Engineer: The target is a type II toxin-antitoxin system HigB family toxin from Enterobacterales: MAMRLLGRDKLEELKRYEPSSKNWIDAWSTELSLSNWKSKEEVKKHFPKVENIGDQIFLFKVDCCASYVETIIDFNRLLVFVTSVKGNDSGY

The starting antibody Fv, numbered sequentially along each chain, is: VH: QVQLVQSGAEVKKPGASVKVSCKASGYTGEYLHSHWVRQAPGQGLEWMGRIVEDFGSTKYAPRLQDRVTMTRDTSTSTVYMELSSLRSEDTAVYYCARGDYGDRVMRYWGQGTTVTVSS VL: DVVMTQSPLSLPVTLGQPASISCKSSQSLLLGATKLMLNWFQQRPGQSPRRLIYEASNRSSGVPDRFSGSGSGTDFTLKISRVEAEDVGVYYCMQDITTNDTFGQGTRLEIK

This is the structural model for those sequences.
Amino acid sequence: MAMRLLGRDKLEELKRYEPSSKNWIDAWSTELSLSNWKSKEEVKKHFPKVENIGDQIFLFKVDCCASYVETIIDFNRLLVFVTSVKGNDSGY
Amino acid sequence: QVQLVQSGAEVKKPGASVKVSCKASGYTGEYLHSHWVRQAPGQGLEWMGRIVEDFGSTKYAPRLQDRVTMTRDTSTSTVYMELSSLRSEDTAVYYCARGDYGDRVMRYWGQGTTVTVSS
Amino acid sequence: DVVMTQSPLSLPVTLGQPASISCKSSQSLLLGATKLMLNWFQQRPGQSPRRLIYEASNRSSGVPDRFSGSGSGTDFTLKISRVEAEDVGVYYCMQDITTNDTFGQGTRLEIK
């Protein structure tokens, strides 16, 4: 069974205020639908630049852009829940 | 109406821990973030961290992450903040603040909980 | 972390006159092309903070229209068109563009 993506409304908002993100969002969403991550190590293996910033919280960099998609990943339920979009960096 | 009701004032000695509760009423559904913010006497607001109630997922302010723990009880719509190894500079009013699904930034605030740390 | 710097720190104002509070951030708060990740809060004496403005210029529900926010990039302003006695308190800006929220140091508004 593959990962299910929730919170897509935040991705649609991102496409509106940063239209150049559309291709990355569509590709990223497709990658998730083909993945079956059971641990944070598997997420990092698939996306080596992903940042784990808190308990179950992961930032995925939007390649075109100075934006990160913030998610919660529940490995037991195979869920990726988009909670917000953040800007570059506070460092990091 | 949305209401956030916090537990009562606490007096603690240095080295102890305190656990503050924040119960929401007036709505249910998913929250993206519940925040804790503190304010020392005469000082400004300091963000301590956030928890997503539905998942228990947390992000803490780096300065406090070794001492703060946030948890929740979804059956009662209650979130908790626990601060350990208390010192006098932890004397403050502790606020919870929540957003709703469509407006996640600190829209609703609790009444505050005074924690006094004195020897 | 993003440093938020407010000015002035103390703002005495005559009733009925306008007031203006500045907030500057150490990095841009612009997300994408149009979304500004800047919020304003009011804390009346003895009360909890309440949010006034989100996304730099949107008033929260129940906030009077005499409050307005503006700005772009790193420079933001909260304006009160006609100060009323109930506006006494401390005003904070806050950024949420990064994963760690940070507040300005606060601006105390008083009636002179």
């Amino acid at each position: 069974m593959a990962m299910r993506l929730l919170g897509r409304d935040k991705l649609e908002e991102l496409k509106r205020y940063e239209p150049s993100s559309k291709n990355w969002i569509d590709a990223w969403s497709t990658e998730l639908s083909l993945s079956n991550w059971k641990s944070k190590e598997e997420v990092k293996k698939h996306f080596p630049k992903v940042e784990n910033i808190g308990d179950q919280i992961f930032l995925f960099k939007v390649d075109c852009c100075a934006s990160y998609v913030e998610t919660i990943i529940d490995f037991n339920r195979l869920l990726v829940f988009v909670t917000s979009v953040k800007g570059n960096d506070s460092g990091y | 109406q949305v209401q956030l009701v916090q537990s009562g004032a606490e007096v603690k000695k240095p080295g102890a821990s305190v656990k503050v509760s924040c119960k929401a009423s007036g709505y249910t559904g998913e929250y993206l973030h519940s925040h804790w913010v503190r304010q020392a006497p005469g000082q400004g607001l300091e963000w301590m961290g956030r928890i997503v109630e539905d998942f228990g997922s947390t992000k803490y302010a780096p300065r406090l992450q070794d001492r703060v723990t946030m948890t929740r009880d979804t059956s009662t719509s209650t979130v908790y903040m626990e601060l350990s190894s208390l010192r006098s500079e932890d004397t403050a009013v502790y606020y919870c603040a929540r957003g709703d699904y469509g407006d996640r930034v600190m829209r609703y605030w609790g009444q505050g909980t005074t924690v006094t740390v004195s020897s | 972390d993003v440093v938020m710097t407010q000015s002035p720190l103390s703002l005495p104002v005559t009733l009925g006159q306008p007031a203006s509070i500045s907030c500057k951030s150490s990095q841009s708060l612009l997300l994408g092309a149009t979304k500004l990740m800047l919020n304003w809060f009011q804390q009346r004496p003895g009360q909890s903070p309440r949010r006034l403005i989100y996304e730099a210029s949107n008033r929260s529900s129940g906030v009077p229209d005499r409050f307005s926010g503006s700005g772009s990039g790193t420079d933001f302003t909260l304006k009160i068109s006609r100060v009323e006695a109930e506006d006494v308190g401390v005003y904070y800006c806050m950024q949420d563009i990064t994963t760690n929220d940070t507040f300005g140091q606060g601006t105390r508004l008083e009636i002179k």

Analyst: Every structure and binding outcome here is computed rather than measured.

Engineer: The first design is VH E30V, in CDR-H1, where the glutamate has no lasting contact with the target. What happens?

Analyst: Predicted affinity is far lower, so the starting design remains the current lead. The mutant cannot be placed reliably on the target, and the contacts don't explain the drop. A beta-branched valine might disturb the loop's shape.

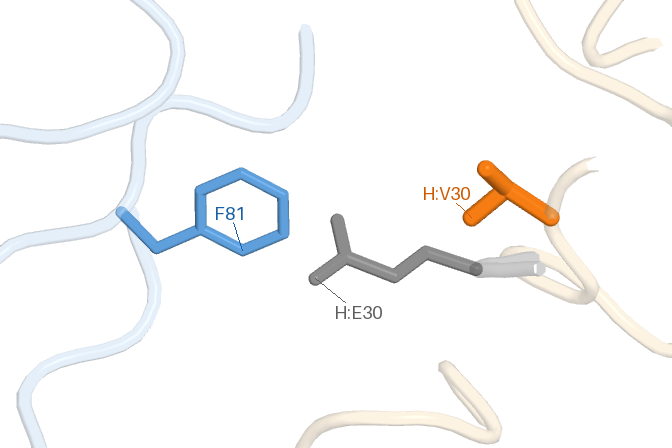
VH E30V laid onto the earlier pose near target F81, with the old side chain gray, the new one orange and the target blue. Here and below, any dashes link polar atoms that lie close in one sampled model; some don't hold up in repeat predictions, and the text doesn't count them.

Engineer: What about VL A33K? This CDR-L1 alanine shares a backbone hydrogen bond with target Y17.

Analyst: Predicted affinity is higher, and this becomes the current lead. Lysine keeps the backbone bond and also rests against target Y17 and E18. Its long chain probably adds useful packing, with a charge that suits the nearby glutamate. Elsewhere, VH Y101 and R104 gain hydrogen bonds to the backbones of target G7 and T83, respectively, though R104 also nears the positive target K10.

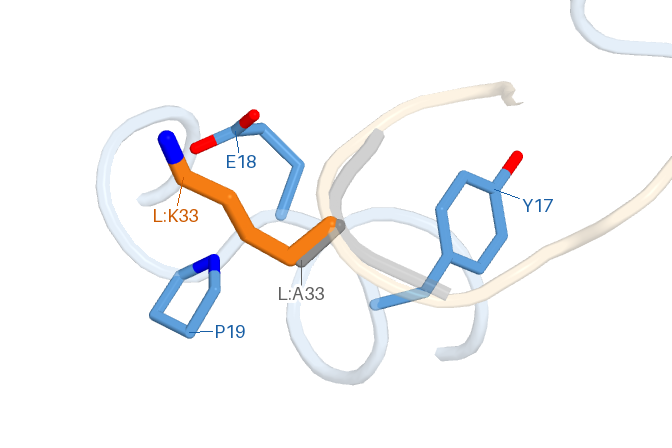
VL A33K with target Y17, E18 and P19.

Engineer: On top of that comes VL I97Y, in CDR-L3. The isoleucine lies against target G87, and their backbones are hydrogen bonded.

Analyst: This design takes over as the current lead, with higher predicted affinity. Tyrosine contacts target G87 just as isoleucine does, but the VL D1 backbone now bonds to target D89, despite their like charges, and VL Q27 bonds to the target S90 backbone. The ring may help indirectly, by settling the target's C-terminal tail against VL.

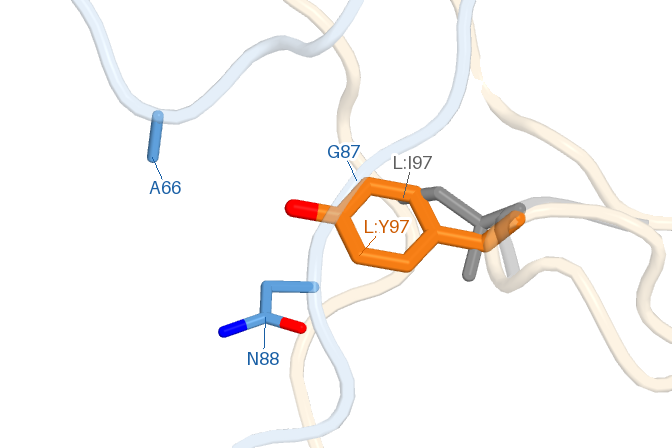
VL I97Y with target A66, G87 and N88.

Engineer: Next are VH G56A and R104S with VL G32I and K35N. VH G56 grazes target D55 and Q56, and VH R104 sits near target K10. VL G32 brushes target Y17, E18 and S67, while VL K35 forms a salt bridge with target E13 and leans on Y17.

Analyst: Together they give far lower predicted affinity, and none is kept. VH A56 stays marginal, and VH S104 and VL N35 have no stable partners. VL I32 reaches target L14 and Y17, but Y17 loses its packing with VL L31 and its backbone bond to VL K33. The lost salt bridge and disturbed grip on this helix are plausible causes, though no mutation is isolated.

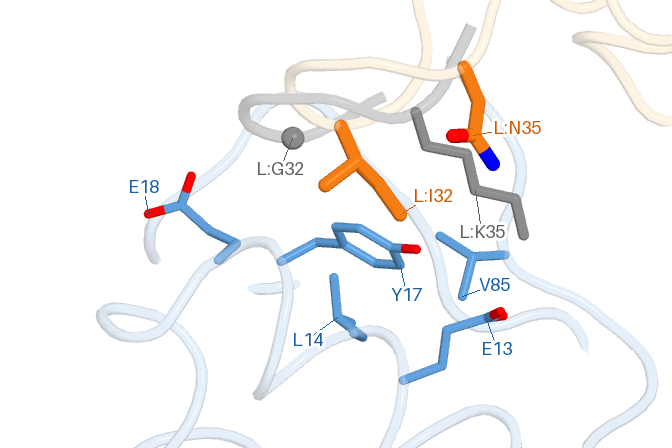
VL G32I and K35N with target E13, L14, Y17, E18 and V85.

Engineer: How does VH G102H fare? That CDR-H3 glycine touches nothing consistently.

Analyst: Predicted affinity is about the same, so the current lead stands. Histidine only skims target D9 and K10, apparently too lightly to add much. VH R104 gains contact with target S84, while VL Q27 loses its bond to the target S90 backbone.

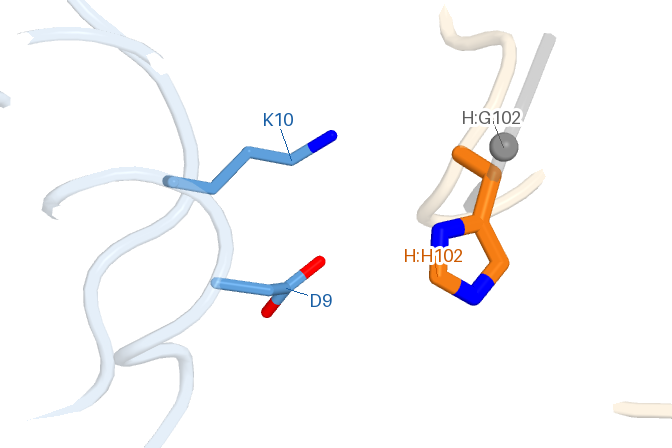
VH G102H with target D9 and K10.

Engineer: In CDR-H2, VH S57 sits against target I57 and I72. What does S57I do?

Analyst: It lowers predicted affinity, and serine stays. Isoleucine touches both residues and target Q56 too, but the backbone hydrogen bond between VH T58 and target D55 disappears, as does VL T99's contact with target K86. Even beside hydrophobic partners, the branched side chain may be bulky enough to push the backbones apart.

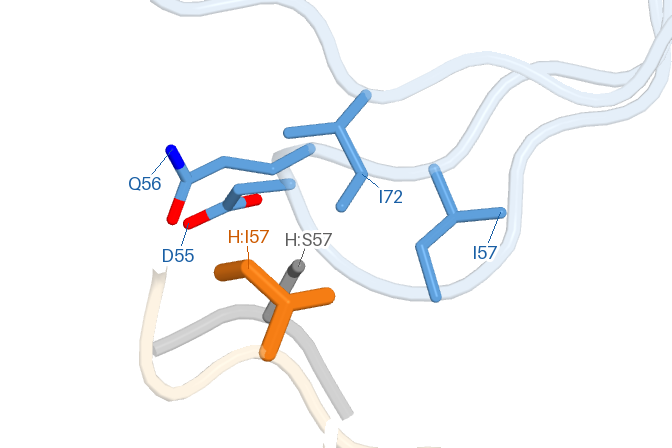
VH S57I with target D55, Q56, I57 and I72.

Engineer: Now take VH F55V with VL Q27H, L31F and T34F. VH F55 covers target I72, D74 and F81, and VL Q27 hydrogen bonds to target N88 and S90. VL L31 nestles among target Y17, S67, V85 and K86, and VL T34 just reaches Y17.

Analyst: Predicted affinity is far lower, leaving the current lead in place. No dependable binding arrangement emerges, so there are no new contacts to read. Shrinking VH F55 could remove packing while the added rings crowd CDR-L1, but their effects can't be separated.

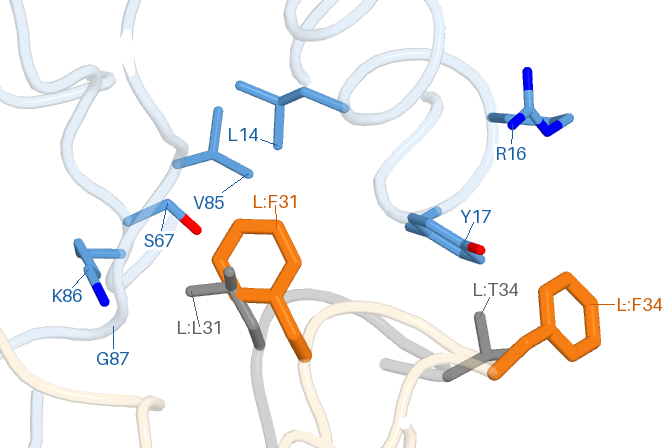
VL L31F and T34F with target L14, R16, Y17, S67, V85, K86 and G87.

Engineer: Another design combines VH R50N, F55G and K59R with VL D96T. VH R50 forms a salt bridge with target E70, close to the positive K86. VH F55 covers the same patch as before, VH K59 meets target I53, and the VL D96 backbone bonds to target K86.

Analyst: This set is dropped, with much lower predicted affinity. VH N50 loses contact, but VH R59 takes over the salt bridge while still touching target I53, and VL T96 keeps the backbone bond. VH G55 merely grazes target Q56. Although VH Y31 gains contacts with target I72, D74 and R77, the bonds from VH T58 to target D55 and VH Y101 to target D9 vanish. Losing the phenyl ring is a likely contributor, though it isn't tested alone here.

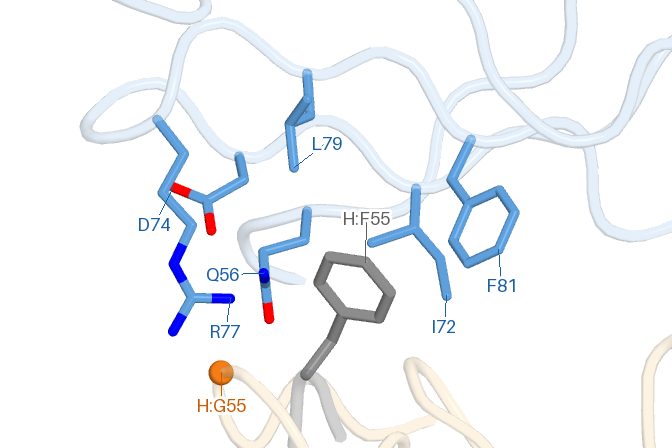
VH F55G with target Q56, I72, D74, R77, L79 and F81.

Engineer: What about VL Y97L? The tyrosine has packing and a backbone bond with target G87.

Analyst: Leucine gives lower predicted affinity, so tyrosine is retained. The contacts with target G87 survive and VH R104 picks up target T83, but VL D1 loses its backbone bond to target D89. That fits the idea that the ring helps position the tail.

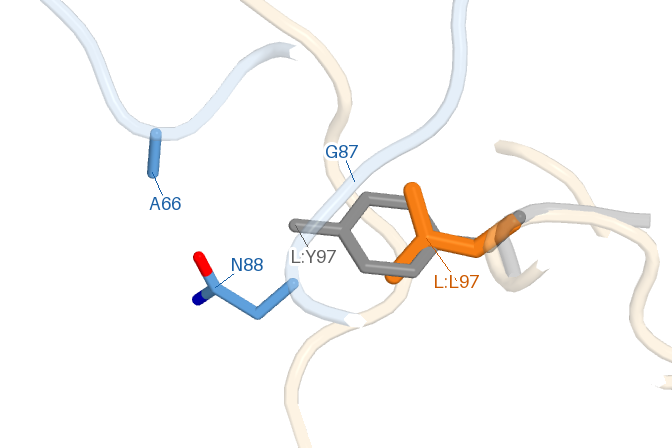
VL Y97L with target A66, G87 and N88.

Engineer: And VL Y97M, putting a flexible side chain where tyrosine meets target G87?

Analyst: Predicted affinity is again lower than the current lead's. Methionine preserves the local contacts, yet VL D1 lets go of target D89, and VL T99 of target K86. Flexible hydrophobic bulk seems a poor substitute for tyrosine.

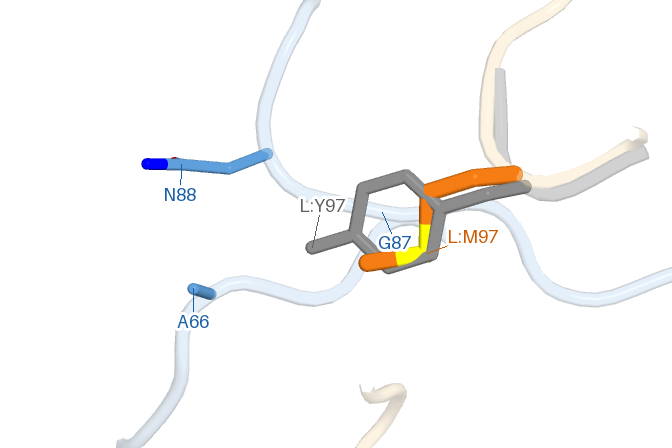
VL Y97M with target A66, G87 and N88.

Engineer: VH R50H replaces the arginine that pairs with target E70 and lies near target K86. What follows?

Analyst: There is little change in predicted affinity, and arginine stays. Histidine only brushes target I57, so the salt bridge appears dispensable. Its benefit may be offset by repulsion from target K86, although VH R104 approaches that lysine in the mutant.

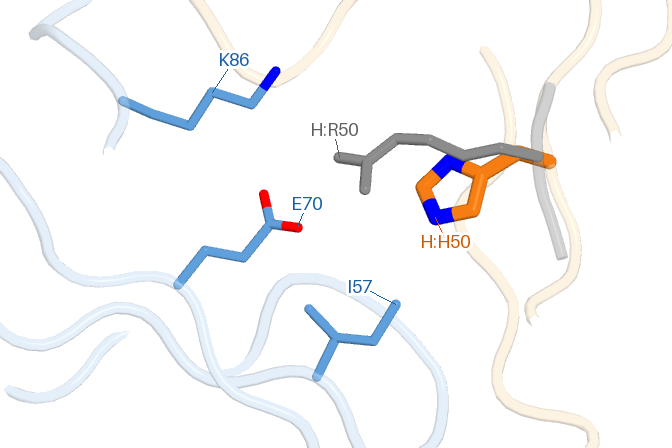
VH R50H with target I57, E70 and K86.

Engineer: How about VL Y97K, swapping the tyrosine against target G87 for a positive charge?

Analyst: The prediction is for lower affinity, so the current lead holds. Lysine keeps the target G87 contacts but gains no salt bridge to nearby D89. The bonds from VL D1 to target D89 and VL Q27 to target N88 are lost, again suggesting a looser tail without tyrosine.

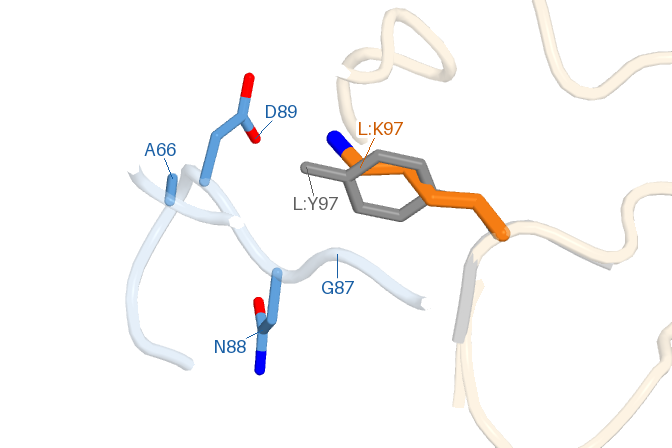
VL Y97K with target A66, G87, N88 and D89.

Engineer: VH F55H changes the ring lying over target I72, D74 and F81. How does it compare?

Analyst: Predicted affinity is lower, and phenylalanine remains. Histidine still meets target I72 and D74 and adds a hydrogen bond to Q56, but no longer covers F81. VH S57 also bonds to the target D55 backbone. The new polar contacts apparently don't repay the loss of a larger, more hydrophobic ring.

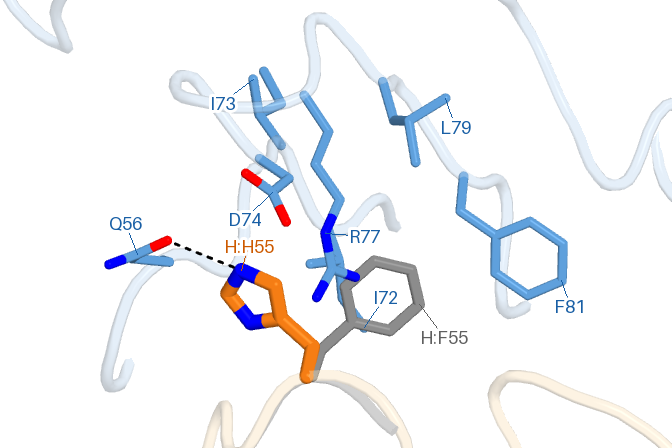
VH F55H with target Q56, I72, I73, D74, R77, L79 and F81.

Engineer: The reverse swap in CDR-H1 is VH H33F, where histidine rests on target T83.

Analyst: Predicted affinity is essentially level, so the current lead is unchanged. Phenylalanine rests on the same threonine. VH Y101 gains contacts with target G7 but loses its bond to target K10, and these and other shifts seem to cancel.

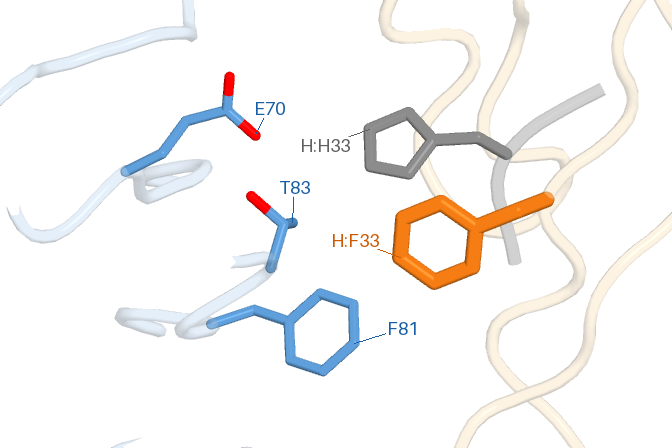
VH H33F with target E70, F81 and T83.

Engineer: Suppose VH H33F comes with VH S57A, VH R104P and VL D101Y. Beforehand, VH H33 touches target T83, VH S57 touches target I57 and I72, VH R104 is near target K10, and VL D101 grazes target K86.

Analyst: Predicted affinity is higher, and all four mutations enter the current lead. VH F33 stays on target T83, and VH A57 fits against target Q56, I57 and I72. VH P104 has no regular contact, but removes a positive charge near target K10. VL Y101 hydrogen bonds to target K86, while VH Y101 gains a bond to the target G7 backbone and VL K33 slips off target E18. Reduced repulsion and the new bonds may help, but no single mutation can take the credit.

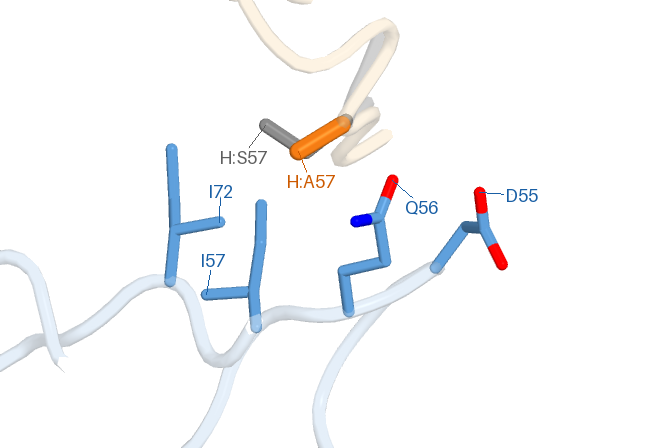
VH S57A with target D55, Q56, I57 and I72.

Engineer: From there, what does VL Q27H do alone? The glutamine hydrogen bonds to target S90 and the N88 backbone.

Analyst: Predicted affinity hardly moves, and glutamine is kept. Histidine trades those bonds for packing against target D89, which suggests this edge of the site accepts either kind of contact.

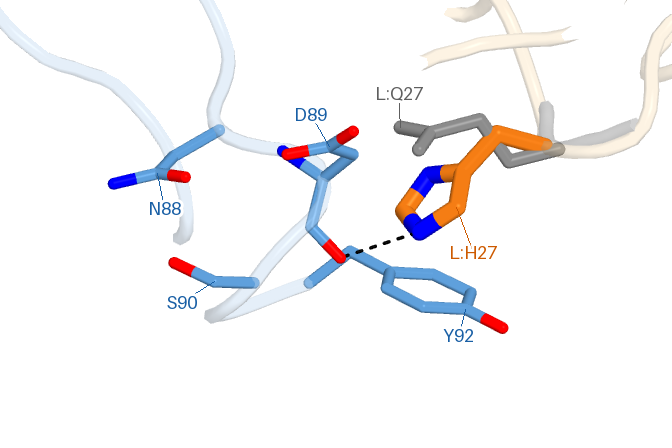
VL Q27H with target N88, D89, S90 and Y92.

Engineer: And VH A57D, where alanine sits against target Q56, I57 and I72?

Analyst: Aspartate brings lower predicted affinity and isn't adopted. It bonds to the backbones of target D55 and Q56 but leaves I72. Despite new contacts from VH E30 and Y31, VH F55 comes off target F81, and VH T58 loses its backbone bond to target D55. As with isoleucine, a side chain larger than serine seems to unseat CDR-H2, and a negative charge near target D55 may add to the cost.

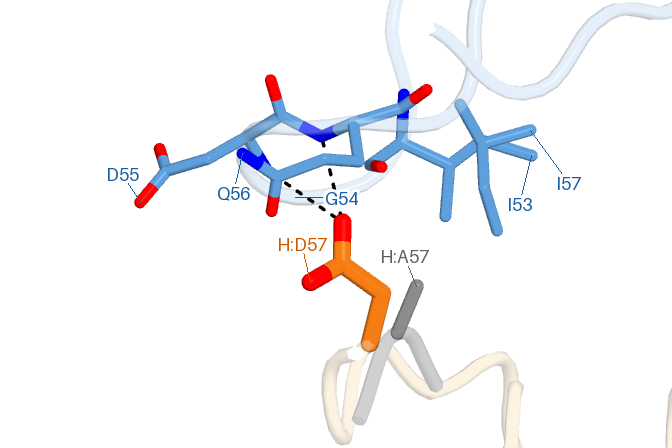
VH A57D, with the earlier binder laid onto the new pose, beside target I53, G54, D55, Q56 and I57.

Engineer: Which design is best overall?

Analyst: The one carrying VH H33F, S57A and R104P with VL A33K, I97Y and D101Y. Its predicted affinity is far higher than the starting design's, and its interface is modelled with confidence. Its sequence is: VH: QVQLVQSGAEVKKPGASVKVSCKASGYTGEYLFSHWVRQAPGQGLEWMGRIVEDFGATKYAPRLQDRVTMTRDTSTSTVYMELSSLRSEDTAVYYCARGDYGDPVMRYWGQGTTVTVSS VL: DVVMTQSPLSLPVTLGQPASISCKSSQSLLLGKTKLMLNWFQQRPGQSPRRLIYEASNRSSGVPDRFSGSGSGTDFTLKISRVEAEDVGVYYCMQDYTTNYTFGQGTRLEIK

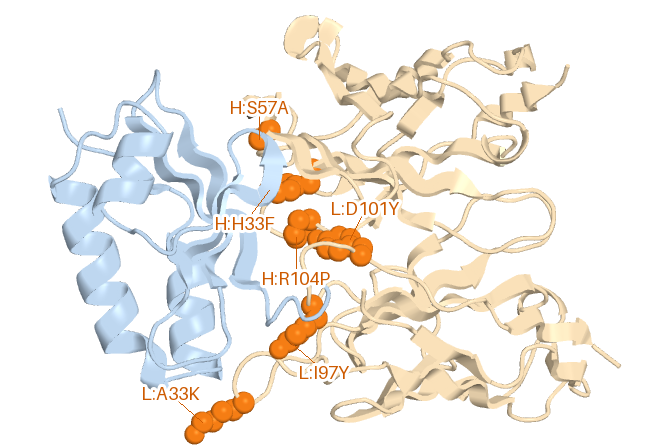
The whole final complex, with the target pale blue, the binder pale orange and side chains that differ from the start as orange spheres.

Engineer: So what does this target want from a binder?

Analyst: In VH, the predictions favor phenylalanine at 55, over target I72 and F81, and a small alanine or serine at 57, which preserves the backbone bond from VH T58 to target D55. VH Y101 spans target G7, D9, K10 and F81, though no design varies it.

In VL, they favor lysine at 33, beside target Y17, and tyrosine at 97, against the target's tail. The best design also has VL L31 on target Y17 and V85, VL K35 paired with target E13, and VL Y101 bonded to target K86, although these positions change only in combinations.

VH 33, 50 and 102 and VL 27 tolerate the single swaps tried. The predictions disfavor valine at VH 30, a smaller or more polar residue at VH 55, isoleucine or aspartate at VH 57, and the nonaromatic side chains tried at VL 97.